# Side-chain changes in a minibinder against FlgN

The binder covers a long, mostly helical surface of the flagellar biosynthesis protein FlgN from Erwiniaceae. That surface has one nonpolar patch of leucine and alanine and another of leucine and methionine, with polar and charged side chains between and around them. The binder is a helical protein of 93 residues that meets it with helices 1, 2 and 5.

Target sequence: MMQTLLTTLIKLQDTLNELDAVLAEEIKQLSHAQVNAVALQQLSDIKSSLLATLAWHDEQRKQTEKDLHLQAPYEQQPTLMGHWNRILQSTQKARDMNLQASHLLDIHMKKLQSFSKILNKSAASPGLYTAGGQSENNGKARAYNITI

Starting binder sequence: SDIERARARLLGQHLKTFLILVSLKVQGKADDPEVKAAMAPAELRIRESLARHPGARRRPGAVRRFLRELRASESFEEGRRIVLRFLREIRGE

Predicted complex (target, then binder):
């Protein structure tokens, strides 16, 4: 049923809108000099639930596509294509925000790690501190699937 | 799927958030009701993420040991070492 696919796309968009709000609050919390770990955990819990909901609706979309012999980006159904294009935009925004949050979190982790190393050096250690490298993920192409 | 990969990447975030909570515990905030209330949900999210991780699914004994050690950790650095050792173990390193 074409109505079922449209309803699924609307639910995907609604879930992404909620995820956007959670990611915005996460970035706000992580932008403080001192992290409120309790608030961060609450946001992480909500984010996990929203991603699970998003995964469920995305599977429903794929199954409905198979049932209707349709495929994103729905070039022959302008209404569906419009919803899909907005979903792609919201997905890209969520990915960018999640990356920003990840970078901010790593700044706080480095501060805690540095503090911990200072305390550990009070022991009589003959070794010299050696700096470790960190790697970060690059962006990925995602025109035909939801990627966060 | 790409969404499932995003959910899998949440494991790192949940572990980092848990380590920050451990650091509050060490700073004498272990009796704070909000800190206590946050610990169980934090562990639950780690368990959920590990249930989806192929390396962790193959090593349930390692997961049980890891969670026990993580709950008992008494400093940020101790917890960090437990996490890094466990991650190497489930990645086959």
């Amino acid at each position: 049923m074409m109505q079922t696919l449209l309803t699924t796309l609307i639910k995907l968009q609604d879930t992404l809108n909620e995820l956007d709000a959670v990611l915005a609050e996460e970035i706000k919390q992580l932008s403080h000099a001192q992290v409120n770990a309790v608030a961060l955990q609450q946001l992480s819990d909500i984010k996990s639930s929203l991603l699970a909901t998003l995964a469920w609706h995305d599977e429903q979309r794929k199954q409905t596509e198979k049932d209707l012999h349709l495929q994103a980006p729905y070039e022959q159904q302008p209404t569906l294509m419009g919803h899909w294009n907005r979903i792609l935009q919201s997905t890209q925004k969520a990915r960018d925000m999640n990356l920003q949050a990840s970078h901010l979190l790593d700044i706080h982790m480095k501060k805690l790690q540095s503090f911990s190393k200072i305390l550990n050096k009070s022991a009589a250690s003959p070794g010299l501190y050696t700096a470790g490298g960190q790697s970060e993920n690059n962006g990925k192409a995602r025109a035909y699937n939801i990627t966060i | 799927s790409d969404i499932e990969r995003a959910r899998a990447r949440l494991l790192g975030q949940h572990l980092k958030t848990f380590l920050i909570l451990v650091s509050l515990k060490v700073q004498g905030k272990a009796d704070d009701p909000e800190v206590k209330a946050a610990m169980a949900p934090a562990e639950l999210r780690i368990r959920e993420s590990l249930a989806r991780h192929p390396g962790a699914r193959r090593r349930p004994g390692a997961v049980r040991r890891f969670l026990r050690e993580l709950r008992a950790s008494e400093s940020f650095e101790e917890g960090r070492r437990i996490v890094l050792r466990f991650l190497r173990e489930i990645r086959g390193e």

Every structure and outcome here is a computed prediction, and nothing has been measured. Each candidate is made from the best design so far, called the parent, and is compared with it.

Candidate 1. Mutating Arg7 to Trp puts the binder far behind in the prediction. In the parent, this helix 1 arginine lies against target Leu51. The variant cannot be placed on the target reliably, so its contacts are unknown. A rigid indole may fit poorly where a flexible chain sat.

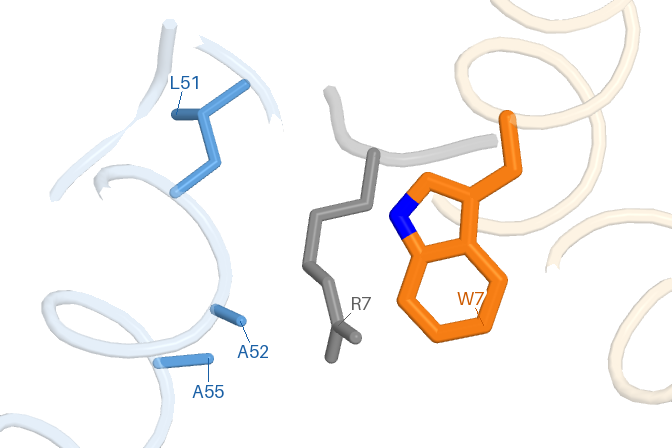
Arg7 to Trp, overlaid on the parent's pose, with the old side chain gray, the new one orange, and target Leu51, Ala52 and Ala55 blue. In every panel, a dashed line is a polar contact in that particular model; only those that persist from model to model count as bonds in the text.

Candidate 2. Phe76 to Leu with Arg81 to Gln, both in helix 5, scores far below the parent. The phenylalanine spans target Met109, Leu112 and Gln113, whereas leucine reaches only Leu112. Position 81 makes no lasting contact in either form. Lost nonpolar coverage is the likelier cause, though the two mutations are not tested separately.

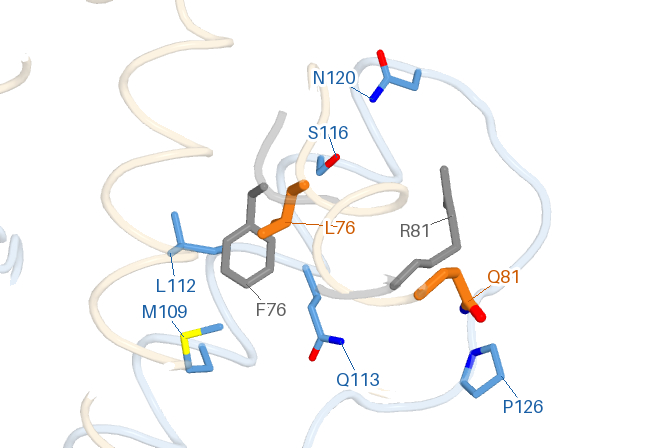
Phe76 to Leu and Arg81 to Gln, with target Met109, Leu112, Gln113 and Ser116.

Candidate 3. With Arg7 to Tyr, predicted affinity falls sharply. Tyrosine still touches target Leu51 and adds hydrogen bonds to the backbone there and at Ala52. Elsewhere, despite some gains, binder His14, Thr17 and Glu34 lose contacts with target Ser48, Gln41 and Val38, respectively. Both aromatic replacements fare badly, suggesting that a large ring here disturbs how the binder sits.

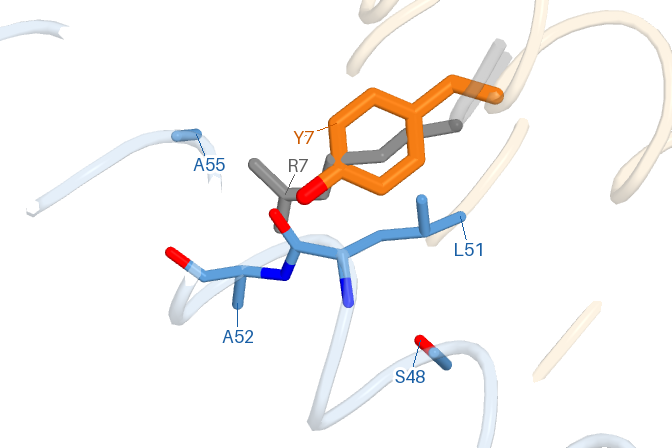
Arg7 to Tyr, with target Ser48, Leu51, Ala52 and Ala55.

Candidate 4. Asp2 to Glu with Val26 to Glu comes out ahead in the prediction. Neither original residue, at opposite ends of helix 1, holds a steady contact. Glu2, one carbon longer than aspartate, touches target Thr91 and forms a salt bridge with target Arg95. The binder's Glu26 hydrogen-bonds to target Ser116 and rests against it and Leu119. Either end could supply the gain, and both mutations are carried forward.

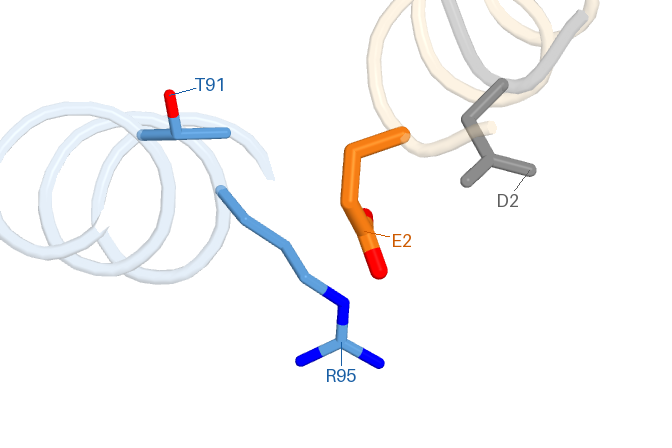
Asp2 to Glu, with the old binder overlaid on the new pose beside target Thr91 and Arg95.

Candidate 5. A binder with Gln27 to Ala and Arg45 to Phe is predicted to bind much worse. Alanine gives up the glutamine's contact with target Phe115. On helix 2, Phe45 still touches target Asp45, but an uncharged ring cannot keep the arginine's salt bridge to it. Either loss may matter.

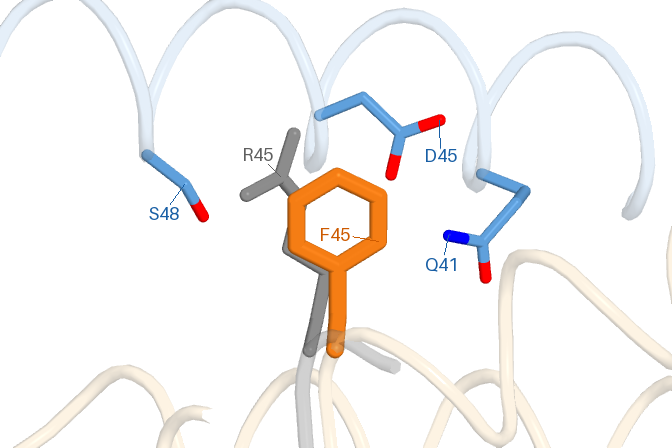
Arg45 to Phe, with target Gln41, Asp45 and Ser48.

Candidate 6. Changing Ile3 to Phe makes predicted affinity rise. Near the start of helix 1, both side chains lie against target Leu54, Ala55 and Asp58, so the ring may simply cover the same patch more fully. Nearby contacts also rearrange: binder Glu4 meets target Ala55, and binder Arg7 takes over from His14 in hydrogen-bonding to target Ser48. Phe3 joins the parent.

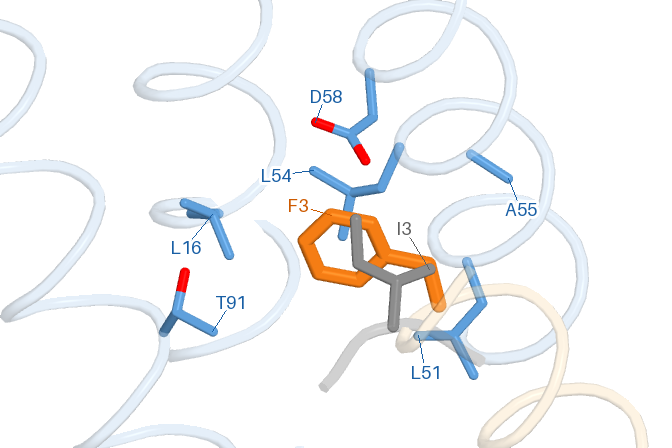
Ile3 to Phe, with target Leu51, Leu54, Ala55 and Asp58.

Candidate 7. Gln13 to Leu with His14 to Ser scores far below the parent. In the middle of helix 1, the parent's Gln13 hydrogen-bonds to target Glu26 and Lys47, and its His14 to target Ser44. The variant has no trustworthy placement to inspect. Leucine's side chain cannot make such bonds and serine may be too short, so the pair plausibly removes a polar anchor.

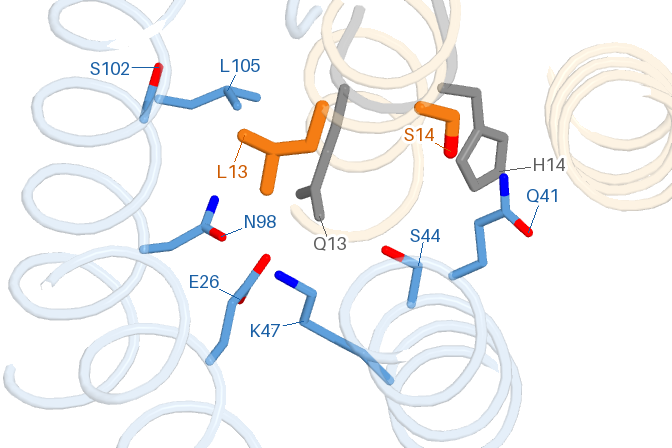
Gln13 to Leu and His14 to Ser, with target Glu26, Ser44 and Lys47.

Candidate 8. His14 to Gln leaves predicted affinity about unchanged. Glutamine has a similar reach and keeps the hydrogen bond to target Ser44, which suggests that the bond matters more than the ring. Binder Leu19 loses touch with target Met109 at no evident cost. The parent keeps His14.

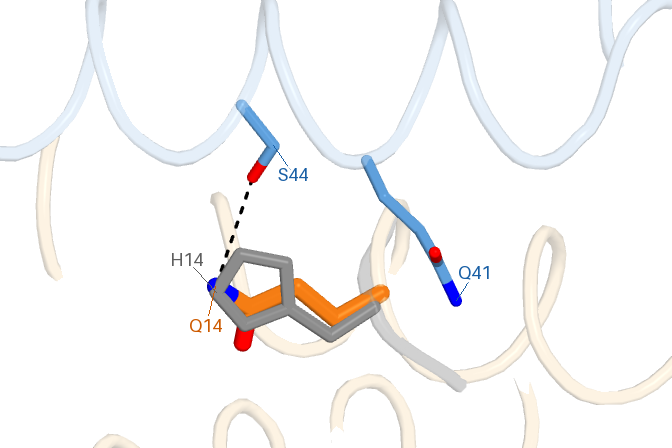
His14 to Gln, with target Gln41 and Ser44.

Candidate 9. Glu77 to Gln, in helix 5, scores level with the parent. Both residues touch target Lys117 and bond to target Ser116 through their own backbone, which the mutation leaves intact. The negative charge appears to add little, and the parent stands.

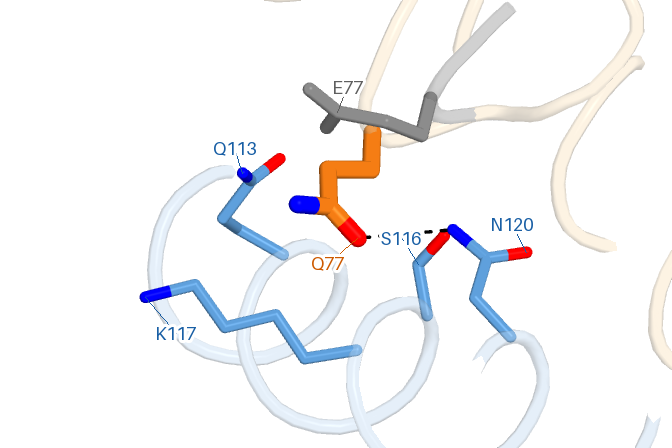
Glu77 to Gln, with target Gln113, Ser116, Lys117 and Asn120.

Candidate 10. Glu2 to Thr with Ala6 to Leu comes out about even in the prediction. Threonine touches target Thr91 but loses the salt bridge to target Arg95, while Leu6 keeps alanine's contact with target Leu51 and also reaches Arg95. The binder shifts, its Arg7 releasing target Ser48 and its Gln13 trading target Glu26 for Asn98. Gains and losses may cancel, and neither mutation is kept.

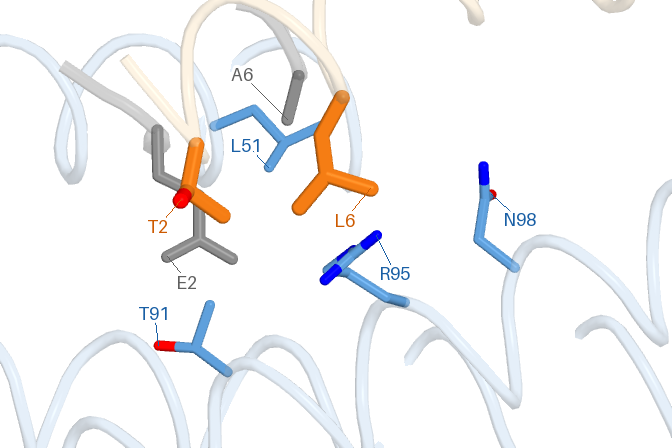
Glu2 to Thr and Ala6 to Leu, with target Leu51, Thr91, Arg95 and Asn98.

Candidate 11. When His14 to Gln is paired with Ala42 to Tyr, predicted affinity falls steeply. Gln14 again bonds to target Ser44. On helix 2, tyrosine presses against target Gln41, which alanine only grazes. The binder moves, and its Glu26 loses packing against target Ser116 and Leu119. Since Gln14 alone is neutral, the bulky tyrosine is the probable cause, by itself or in combination.

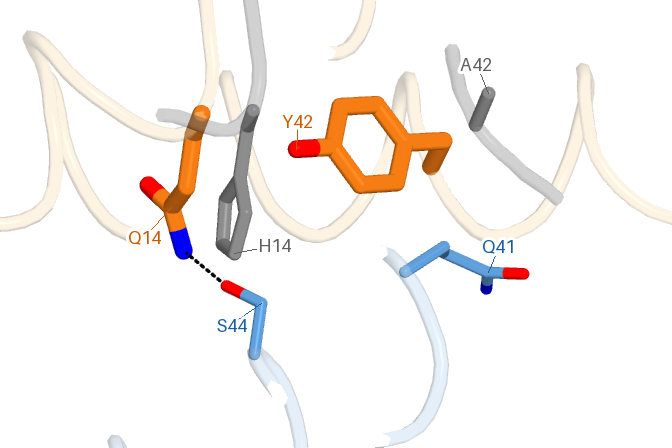
His14 to Gln and Ala42 to Tyr, with target Gln41 and Ser44.

Candidate 12. The combination of Ala6 to Val and Phe76 to Val is predicted to bind worse. Position 6 touches target Leu51 either way. Phe76 covers target Met109, Leu112, Gln113 and Ser116, of which valine retains only Leu112. This echoes candidate 2 and suggests that the patch needs a broad side chain, although a second mutation is present both times.

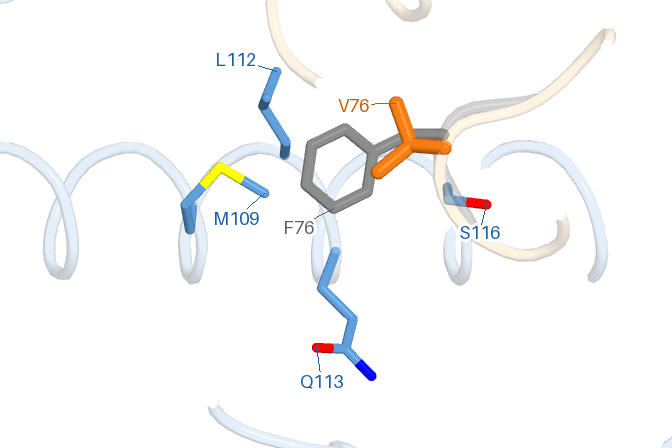
Phe76 to Val, with target Met109, Leu112, Gln113 and Ser116.

Candidate 13. Leu21 to Phe with Pro41 to Arg scores above the parent. On helix 1, Phe21 keeps leucine's contact with target Ala37 and extends to target Gln41. On helix 2, where proline has no stable contact, Arg41 forms a salt bridge to target Asp45, alongside that of binder Arg45. Wider packing and charge pairing could each contribute, and both mutations pass into the parent.

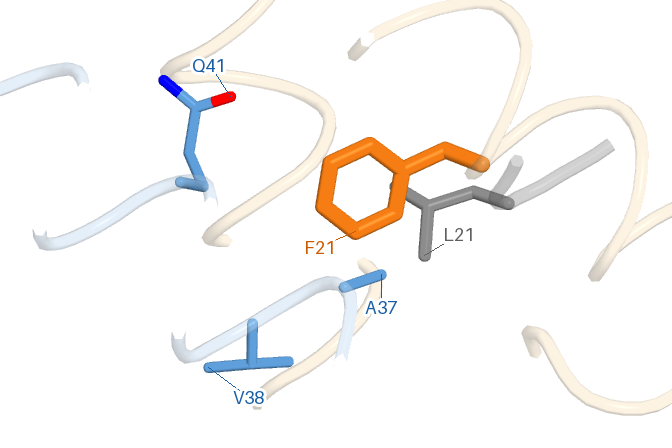
Leu21 to Phe, with target Ala37, Val38 and Gln41.

Candidate 14. With Glu77 to Leu, predicted affinity holds steady. The backbone hydrogen bond to target Ser116 persists, and leucine lies against that serine and target Lys117. Acidic, neutral polar and nonpolar residues perform alike here, as expected if the backbone does the main work. Glu77 stays.

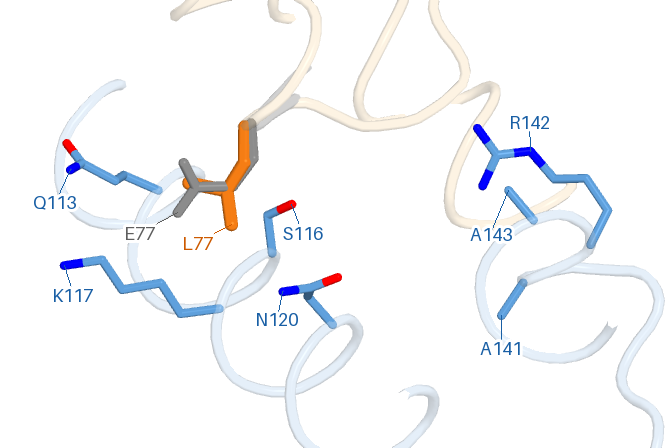
Glu77 to Leu, with target Gln113, Ser116, Lys117 and Asn120.

Candidate 15. Phe3 to Ile with Lys16 to Leu comes out behind in the prediction. Ile3 touches the same three target residues but undoes the favorable mutation of candidate 6. Further along helix 1, Leu16 preserves lysine's packing against target Leu105, Met109 and Ile146. Lacking the charged tip, it loses the salt bridge to target Asp106 and the hydrogen bond to the Ile146 backbone. Both mutations may share the cost.

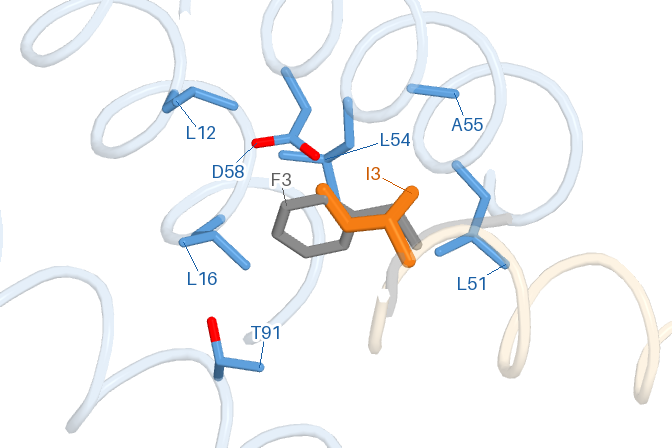
Phe3 to Ile, with target Leu51, Leu54, Ala55 and Asp58.

Candidate 16. Gln27 to Arg is predicted to bind about as well as the parent. Glutamine rests on target Phe115, whereas arginine only brushes target Leu112 and Leu119, and it is not kept. The Phe115 contact thus seems dispensable, hinting that the lost salt bridge matters more in candidate 5.

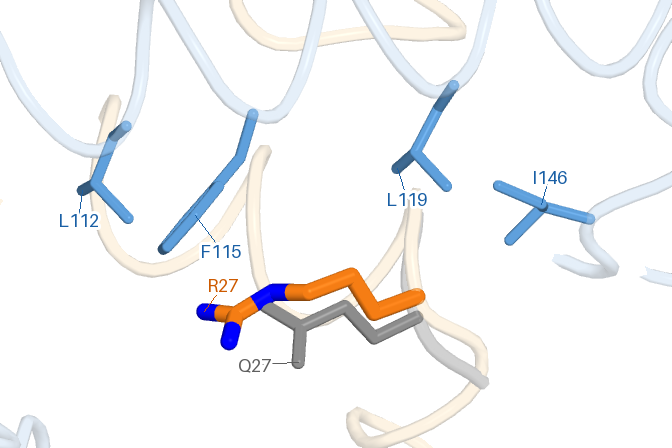
Gln27 to Arg, with target Leu112, Phe115, Leu119 and Ile146.

The best design overall is candidate 13, which carries Asp2 to Glu, Ile3 to Phe, Leu21 to Phe, Val26 to Glu and Pro41 to Arg. It is predicted to bind far better than the start, and its interface is modelled with confidence.

Final binder sequence: SEFERARARLLGQHLKTFLIFVSLKEQGKADDPEVKAAMARAELRIRESLARHPGARRRPGAVRRFLRELRASESFEEGRRIVLRFLREIRGE

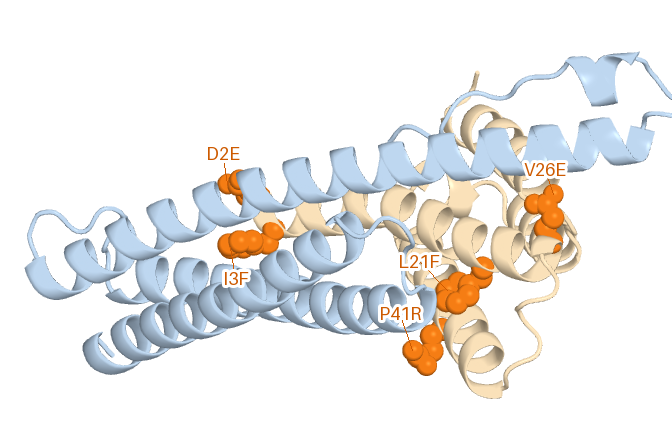
The whole final complex, with the target pale blue, the binder pale orange and the side chains that differ from the start as orange spheres.

Against this target, the predictions favor broad nonpolar side chains at three binder positions: Phe3 on target Leu54 and Ala55, Phe21 on target Ala37 and Gln41, and Phe76 on target Met109 and Leu112. Only Phe3 is tested alone. In the polar middle they favor hydrogen-bonding residues, with glutamine at binder position 13 and histidine or glutamine at 14.

The favored designs also complement the target's charges, setting binder Lys16 against target Asp106, binder Arg41 and Arg45 against target Asp45, and the apparently replaceable binder Glu2 against target Arg95. Binder Glu26 adds a hydrogen bond to target Ser116, while binder positions 27 and 77 allow some variety. The predictions argue against large rings at binder position 7 and probably 42, smaller side chains at 76, and nonpolar replacements at 13, 16 and 45.